# Mutations at the interface between a helical minibinder and bacterioferritin

The target was bacterioferritin, a bacterial iron-storage protein, with the sequence: MDKRLLDILNDSIARELAATIQYMWQHVMVKGLESPEIAEIFKKTSIVEMKHAEKFAERLDYFNGVPTTIPAKIQVGGDTRKMLQDNLAIEREAIELYKKAIKLCVELDDPVTRLMYEEILTDEEDHEYTFSTILGE

The starting design was a 71-residue minibinder with the sequence: DDDDDDDDDDEEELRIARFFKRWAKRNAEENIKEAKDNGQDAKTAKRLANELVEIFGEVAEAVLRRRRRRR

The site on the target combined nonpolar helical residues (L17, I21, M24, W25, V28, M29 and M50), a loop region from P67 to G78, and an acidic patch formed by E54, E58 and D61. All structures and binding effects described here were computed and would need to be confirmed by experiment.

Each round mutated the running best and was compared with it. At the outset this was the starting design, which could not be placed reliably on the target.

## The two binder helices

Round 1 introduced E51->Q in the binder's second helix, where the glutamate had no assignable partners. The mutation was predicted to be harmful. The variant also lacked a reliable pose, so contacts could not explain the cost of removing the charge.

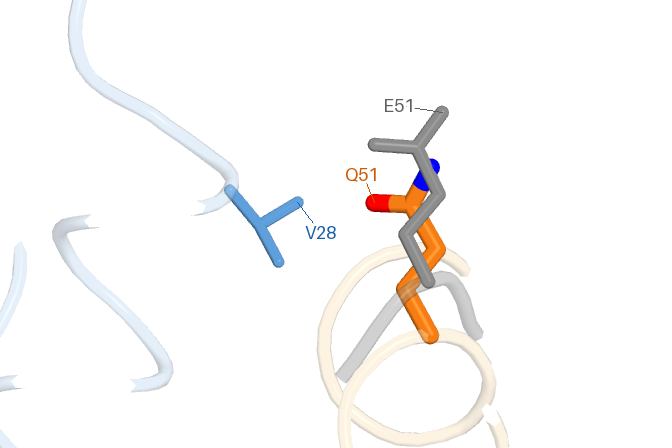
Binder mutation E51->Q beside target V28, with the old side chain in gray, the new one in orange and the target in blue. Throughout, dashed lines are the polar contacts of just the one model drawn; the text goes by what most predictions agree on, which may be fewer bonds.

Round 2 combined E13->D in the binder's first helix with A49->W in its second, again at positions with unknown contacts. Predicted affinity was lower. Placement remained uncertain, and the effects of the shorter acid and the bulky ring could not be separated.

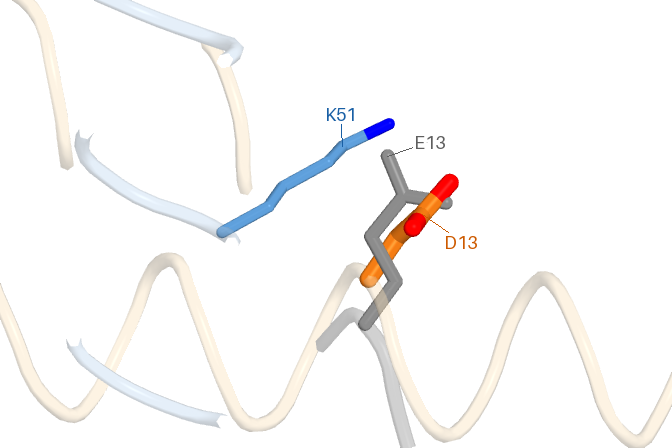
E13->D near target K51, with the old binder laid onto the new pose.

In round 3, W23->Y put a smaller aromatic ring at a first-helix position whose partners were undefined. This was computed to be unfavorable. No dependable pose emerged to suggest why, and the starting design remained the running best.

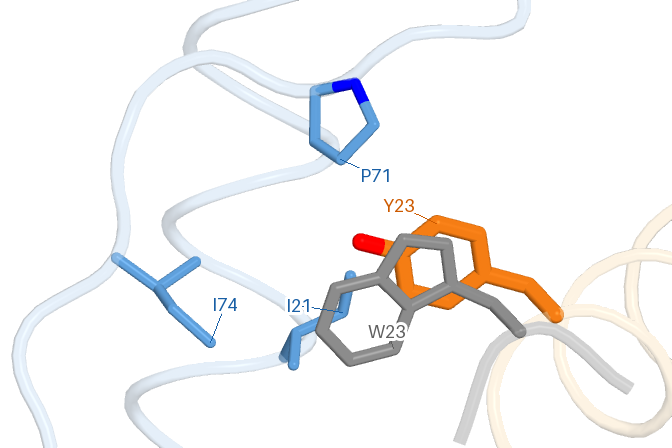
W23->Y with target I21, P71 and I74.

Round 4 made E12->Q, replacing a first-helix glutamate of unknown contacts with its neutral amide. The mutation was predicted to be highly advantageous, and the variant became the running best. The binder now adopted a well-defined pose, with its Q12 lying against target E54 and E58 and hydrogen bonding to E58. Glutamine probably relieved repulsion from the acidic patch while supplying a hydrogen-bond donor of similar reach.

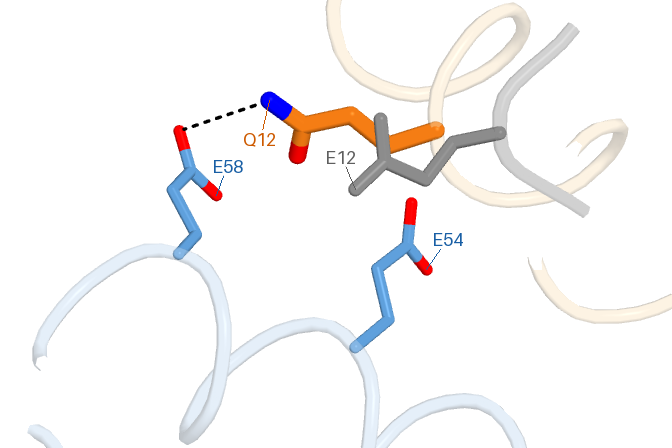
E12->Q with target E54 and E58.

## The nonpolar face and its charged edge

Round 5 paired I16->A with L48->W. Binder I16 had touched target M50, while binder L48 had rested on target V28 and M29. The pair was predicted to be harmful. The alanine still reached M50, and the tryptophan met target W25 and M29. Binder R15 gained salt bridges to target E54 and E58, but binder N38 lost its hydrogen bond to the backbone of target G78. The new ion pairs apparently did not offset the other changes.

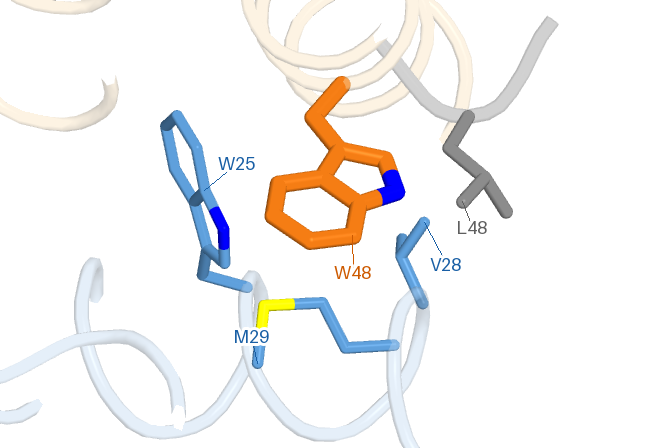
L48->W with target W25, V28 and M29.

In round 6, the mutations were E13->V and I55->V. Binder E13 had formed a salt bridge with target K51 and a backbone hydrogen bond to target E54, despite their like charges; binder I55 had contacted target M24. Predicted affinity was far lower, and the pose became uncertain. Loss of the ion pair, shorter reach toward M24 and valine's modest helix propensity were all plausible causes.

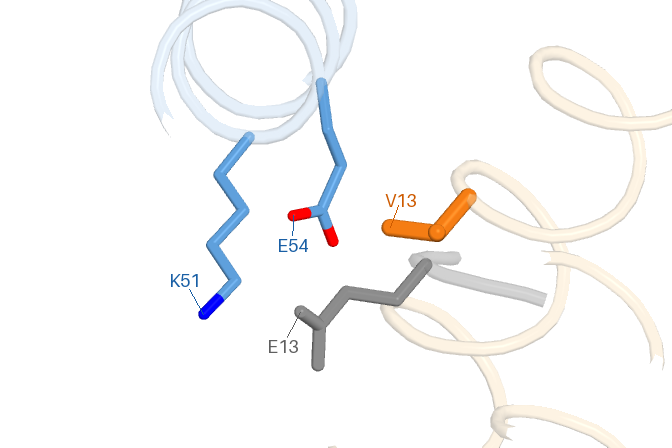
E13->V with target K51 and E54.

Round 7 tested F20->M with V59->L. The ring of binder F20 had sat among target L17, T20, I21 and M50, and binder V59 against target I47 and M50. The combination was computed to be strongly unfavorable, leaving no reliable placement. A flexible methionine may have been a poor substitute for the broad ring, although the larger leucine could also have contributed.

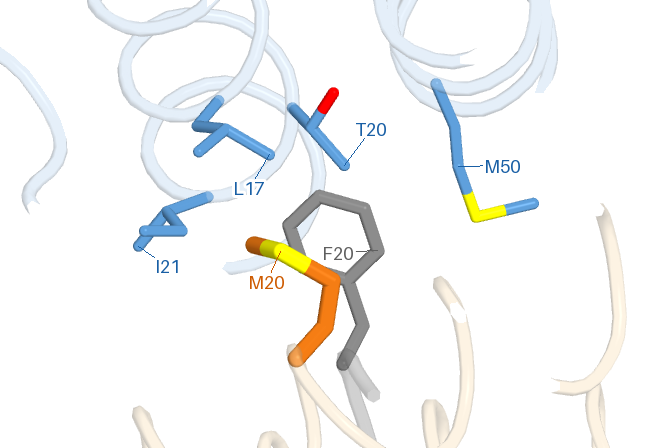
F20->M with target L17, T20, I21 and M50.

Round 8 brought together E13->L and A35->G, altering the binder's salt-bridge partner for target K51 and an alanine that touched target W25. These mutations were predicted to be very damaging. New contacts could not be assigned, but leucine cannot form an ion pair and glycine tends to loosen helices, so either might have been responsible.

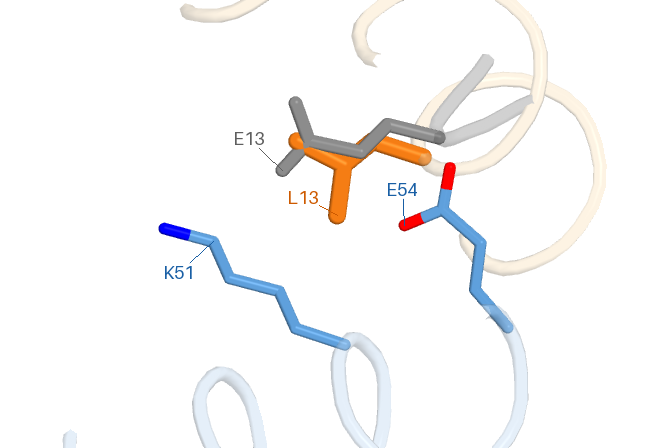
E13->L near target K51 and E54, with the variant laid onto the earlier design's pose.

A35->L and L52->I followed in round 9. Both original binder residues had contacted target W25, and L52 had also reached target M24. Predicted affinity was much lower, and the binder no longer settled into a clear pose. Crowding at position 35 or a poorly fitting branch at position 52 may have disturbed the packing around W25.

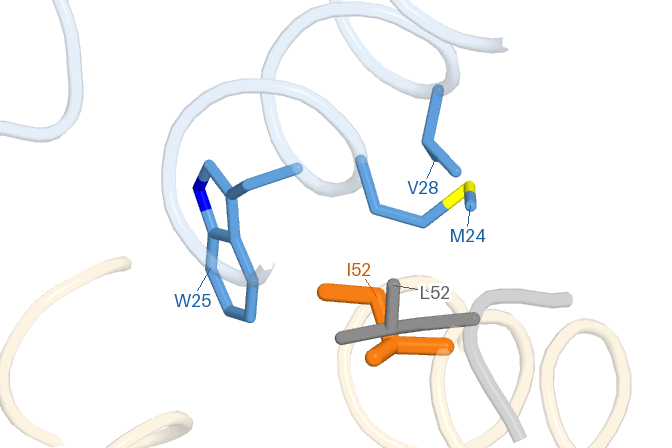
L52->I with target M24, W25 and V28.

Round 10 made E13->D alone, shortening the binder side chain that paired with target K51. It was computed to be unfavorable. The aspartate lost both that salt bridge and the backbone hydrogen bond to target E54, yet stayed near the negative charge of E54. Side-chain length therefore seemed to matter even with the charge preserved.

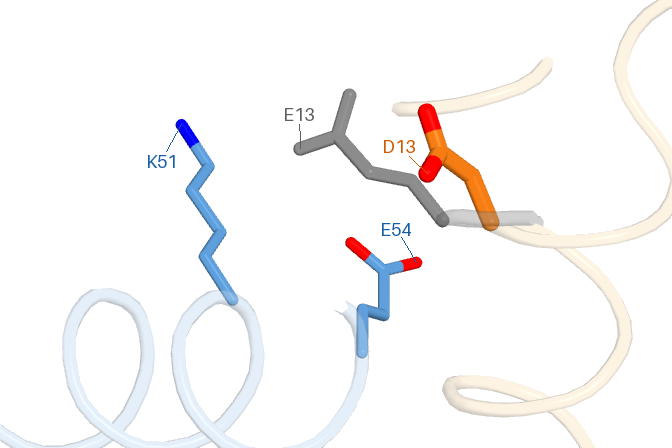
E13->D with target K51 and E54.

Round 11 combined Q12->K with F20->M. Binder Q12 had hydrogen bonded to target E58, and binder F20 had occupied the patch around target L17 and I21. The pair was predicted to be severely harmful, and no trustworthy pose remained. Lysine might have been expected to suit the acidic patch, but it could not be judged apart from the loss of the ring. The running best still carried only E12->Q.

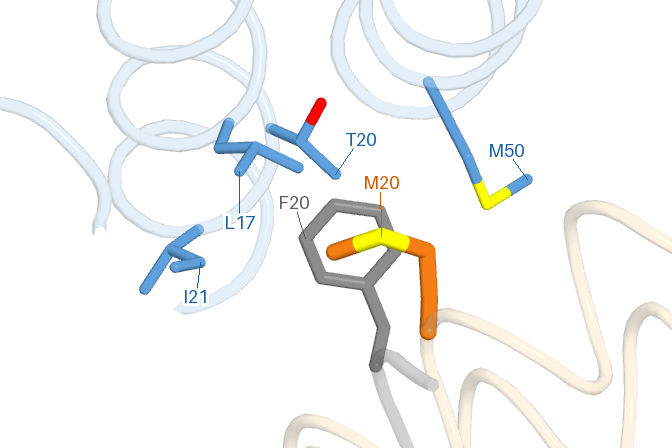
F20->M among target L17, T20, I21 and M50.

## The surface around target W25 and M29

Round 12 introduced N31->L and Q40->F. Binder N31, in the first helix, had leaned on target W25, whereas Q40, in a binder loop, had made no persistent contact. Predicted affinity was far higher, and both mutations joined the running best. The leucine kept the W25 contact, and the phenylalanine reached target M29. Binder F19 and L48 also gained contacts with target P71 and W25, respectively, while some contacts with target E54 and M50 were lost. Better nonpolar coverage of W25 and M29 was a likely reason, though neither mutation could be credited alone.

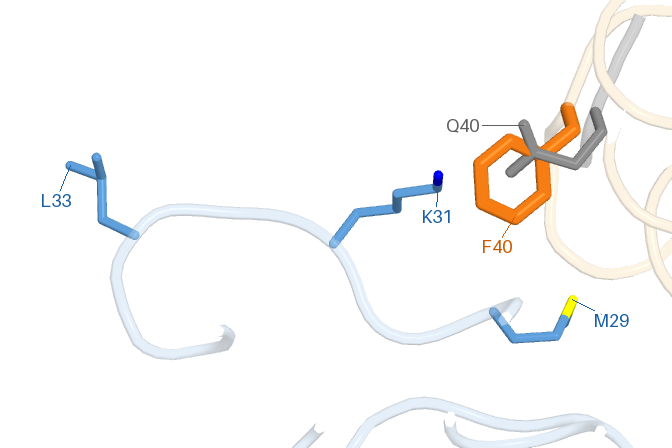
Q40->F with target M29, K31 and L33.

In round 13, L52->V shortened the second-helix leucine that lay against target M24 and W25. This was predicted to be highly damaging. The valine touched target W25 and V28 but not M24, and binder F19 parted from target P71. A smaller, beta-branched residue probably fitted this part of the interface less well.

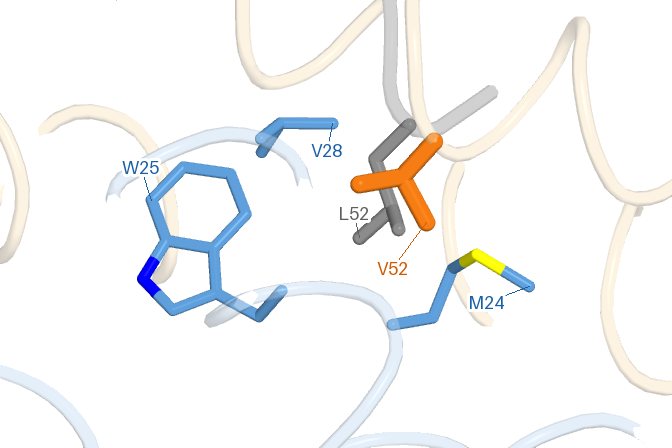
L52->V with target M24, W25 and V28.

Round 14 coupled the same L52->V with A24->T, at a binder alanine that had no consistent target partner. The result was computed to be strongly unfavorable. The threonine found no partner either, while the valine touched target M24, W25 and V28. Simply reaching M24 thus appeared insufficient, suggesting that leucine's shape or helix preference mattered.

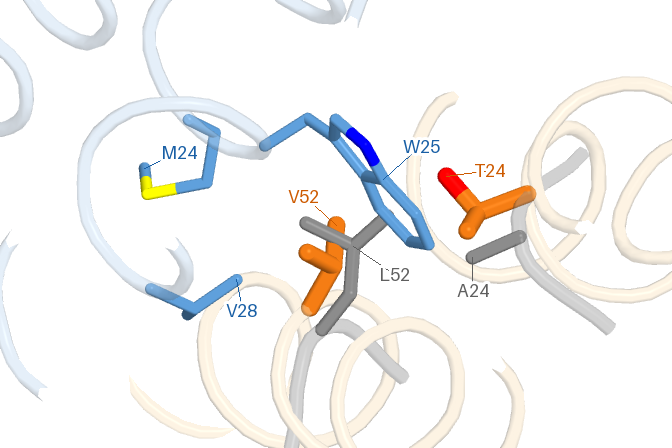
L52->V and A24->T with target M24, W25 and V28.

## The first helix, from target I21 to E54

Round 15 applied F20->M and W23->V. Binder F20 had contacted target L17, T20, I21 and M50, and binder W23 had spanned target I21 and I74. Predicted affinity was far lower. The binder took up a different pose, with the methionine on target M50 and E54 and the valine on target L17 and T69, suggesting that one or both rings had held it in register.

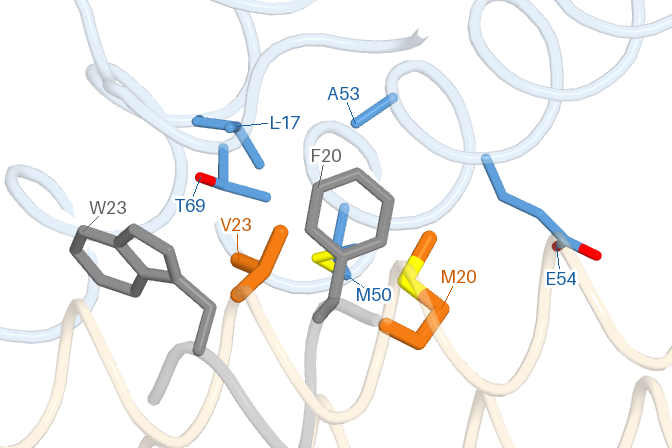
F20->M and W23->V with target L17, M50, A53, E54 and T69, the old binder laid onto the new pose.

Round 16 isolated W23->V, removing the binder ring that bridged target I21 and I74. This mutation was predicted to be very harmful. The pose shifted and the valine moved to target L17 and T69, while binder Q12 and R15 formed new polar contacts with target D61. These apparently could not replace the packing of the large indole.

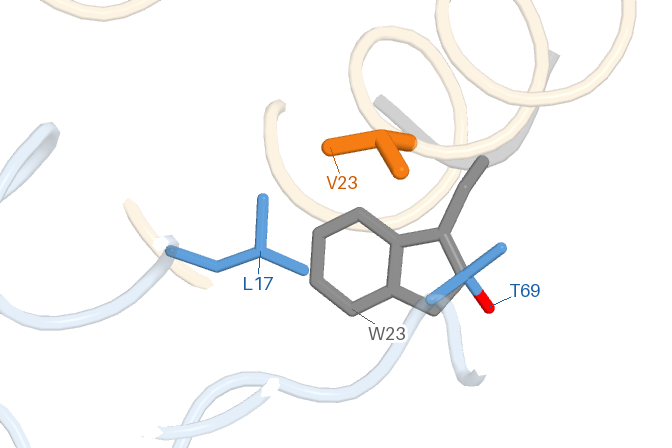
W23->V with target L17 and T69, the old binder laid onto the new pose.

Round 17 made E13->Y. In the running best, binder E13 lay against the like-charged target E54. The mutation was computed to be highly unfavorable, and the tyrosine rested instead on target M50 and K51. The contacts did not explain this result, since the glutamate's earlier salt bridge to K51 was already absent.

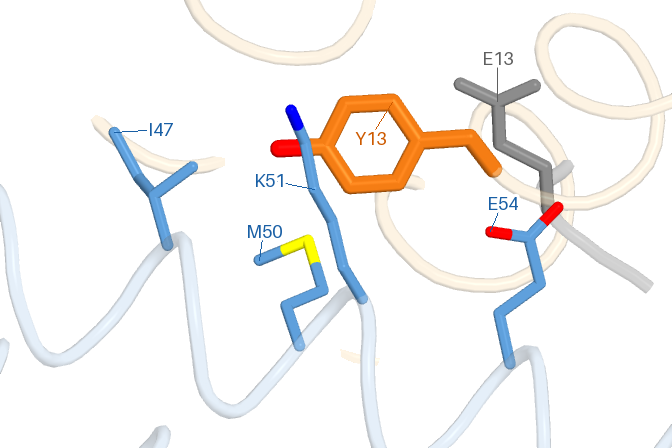
E13->Y with target I47, M50, K51 and E54.

## The interface as a whole

The best design overall came from round 12 and carried E12->Q, N31->L and Q40->F. It had a confidently modelled interface and far higher predicted affinity than the start.

Its sequence was: DDDDDDDDDDEQELRIARFFKRWAKRNAEELIKEAKDNGFDAKTAKRLANELVEIFGEVAEAVLRRRRRRR

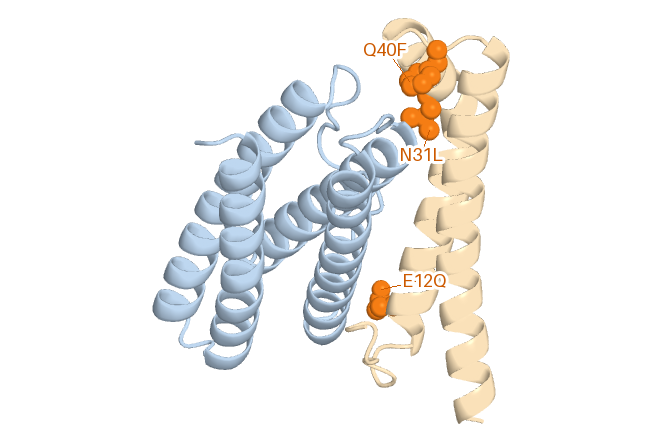
The final complex, with the target in pale blue, the binder in pale orange and side chains that differ from the start as orange spheres.

The predictions favored a binder with broad, closely fitted nonpolar packing. Binder F19, F20 and W23 covered the region of target L17 and I21 and the neighboring loop, with the clearest evidence for tryptophan at position 23. Around target M24, W25 and M29, they favored leucine at binder position 52 and the pairing of leucine at 31 with phenylalanine at 40. Binder L48, I55, F56 and V59 extended the nonpolar surface, and binder N38 hydrogen bonded to the backbone of target G78.

At the acidic patch, the predictions favored a neutral amide at binder position 12, but retained glutamate at 13, where neither aspartate nor tyrosine served as well. They argued against an acid at binder position 12, a smaller side chain at 23 and valine at 52. Methionine at binder position 20 was also suspect, although it was tested only in combination. Added salt bridges did not rescue predicted affinity in variants that disturbed the nonpolar fit.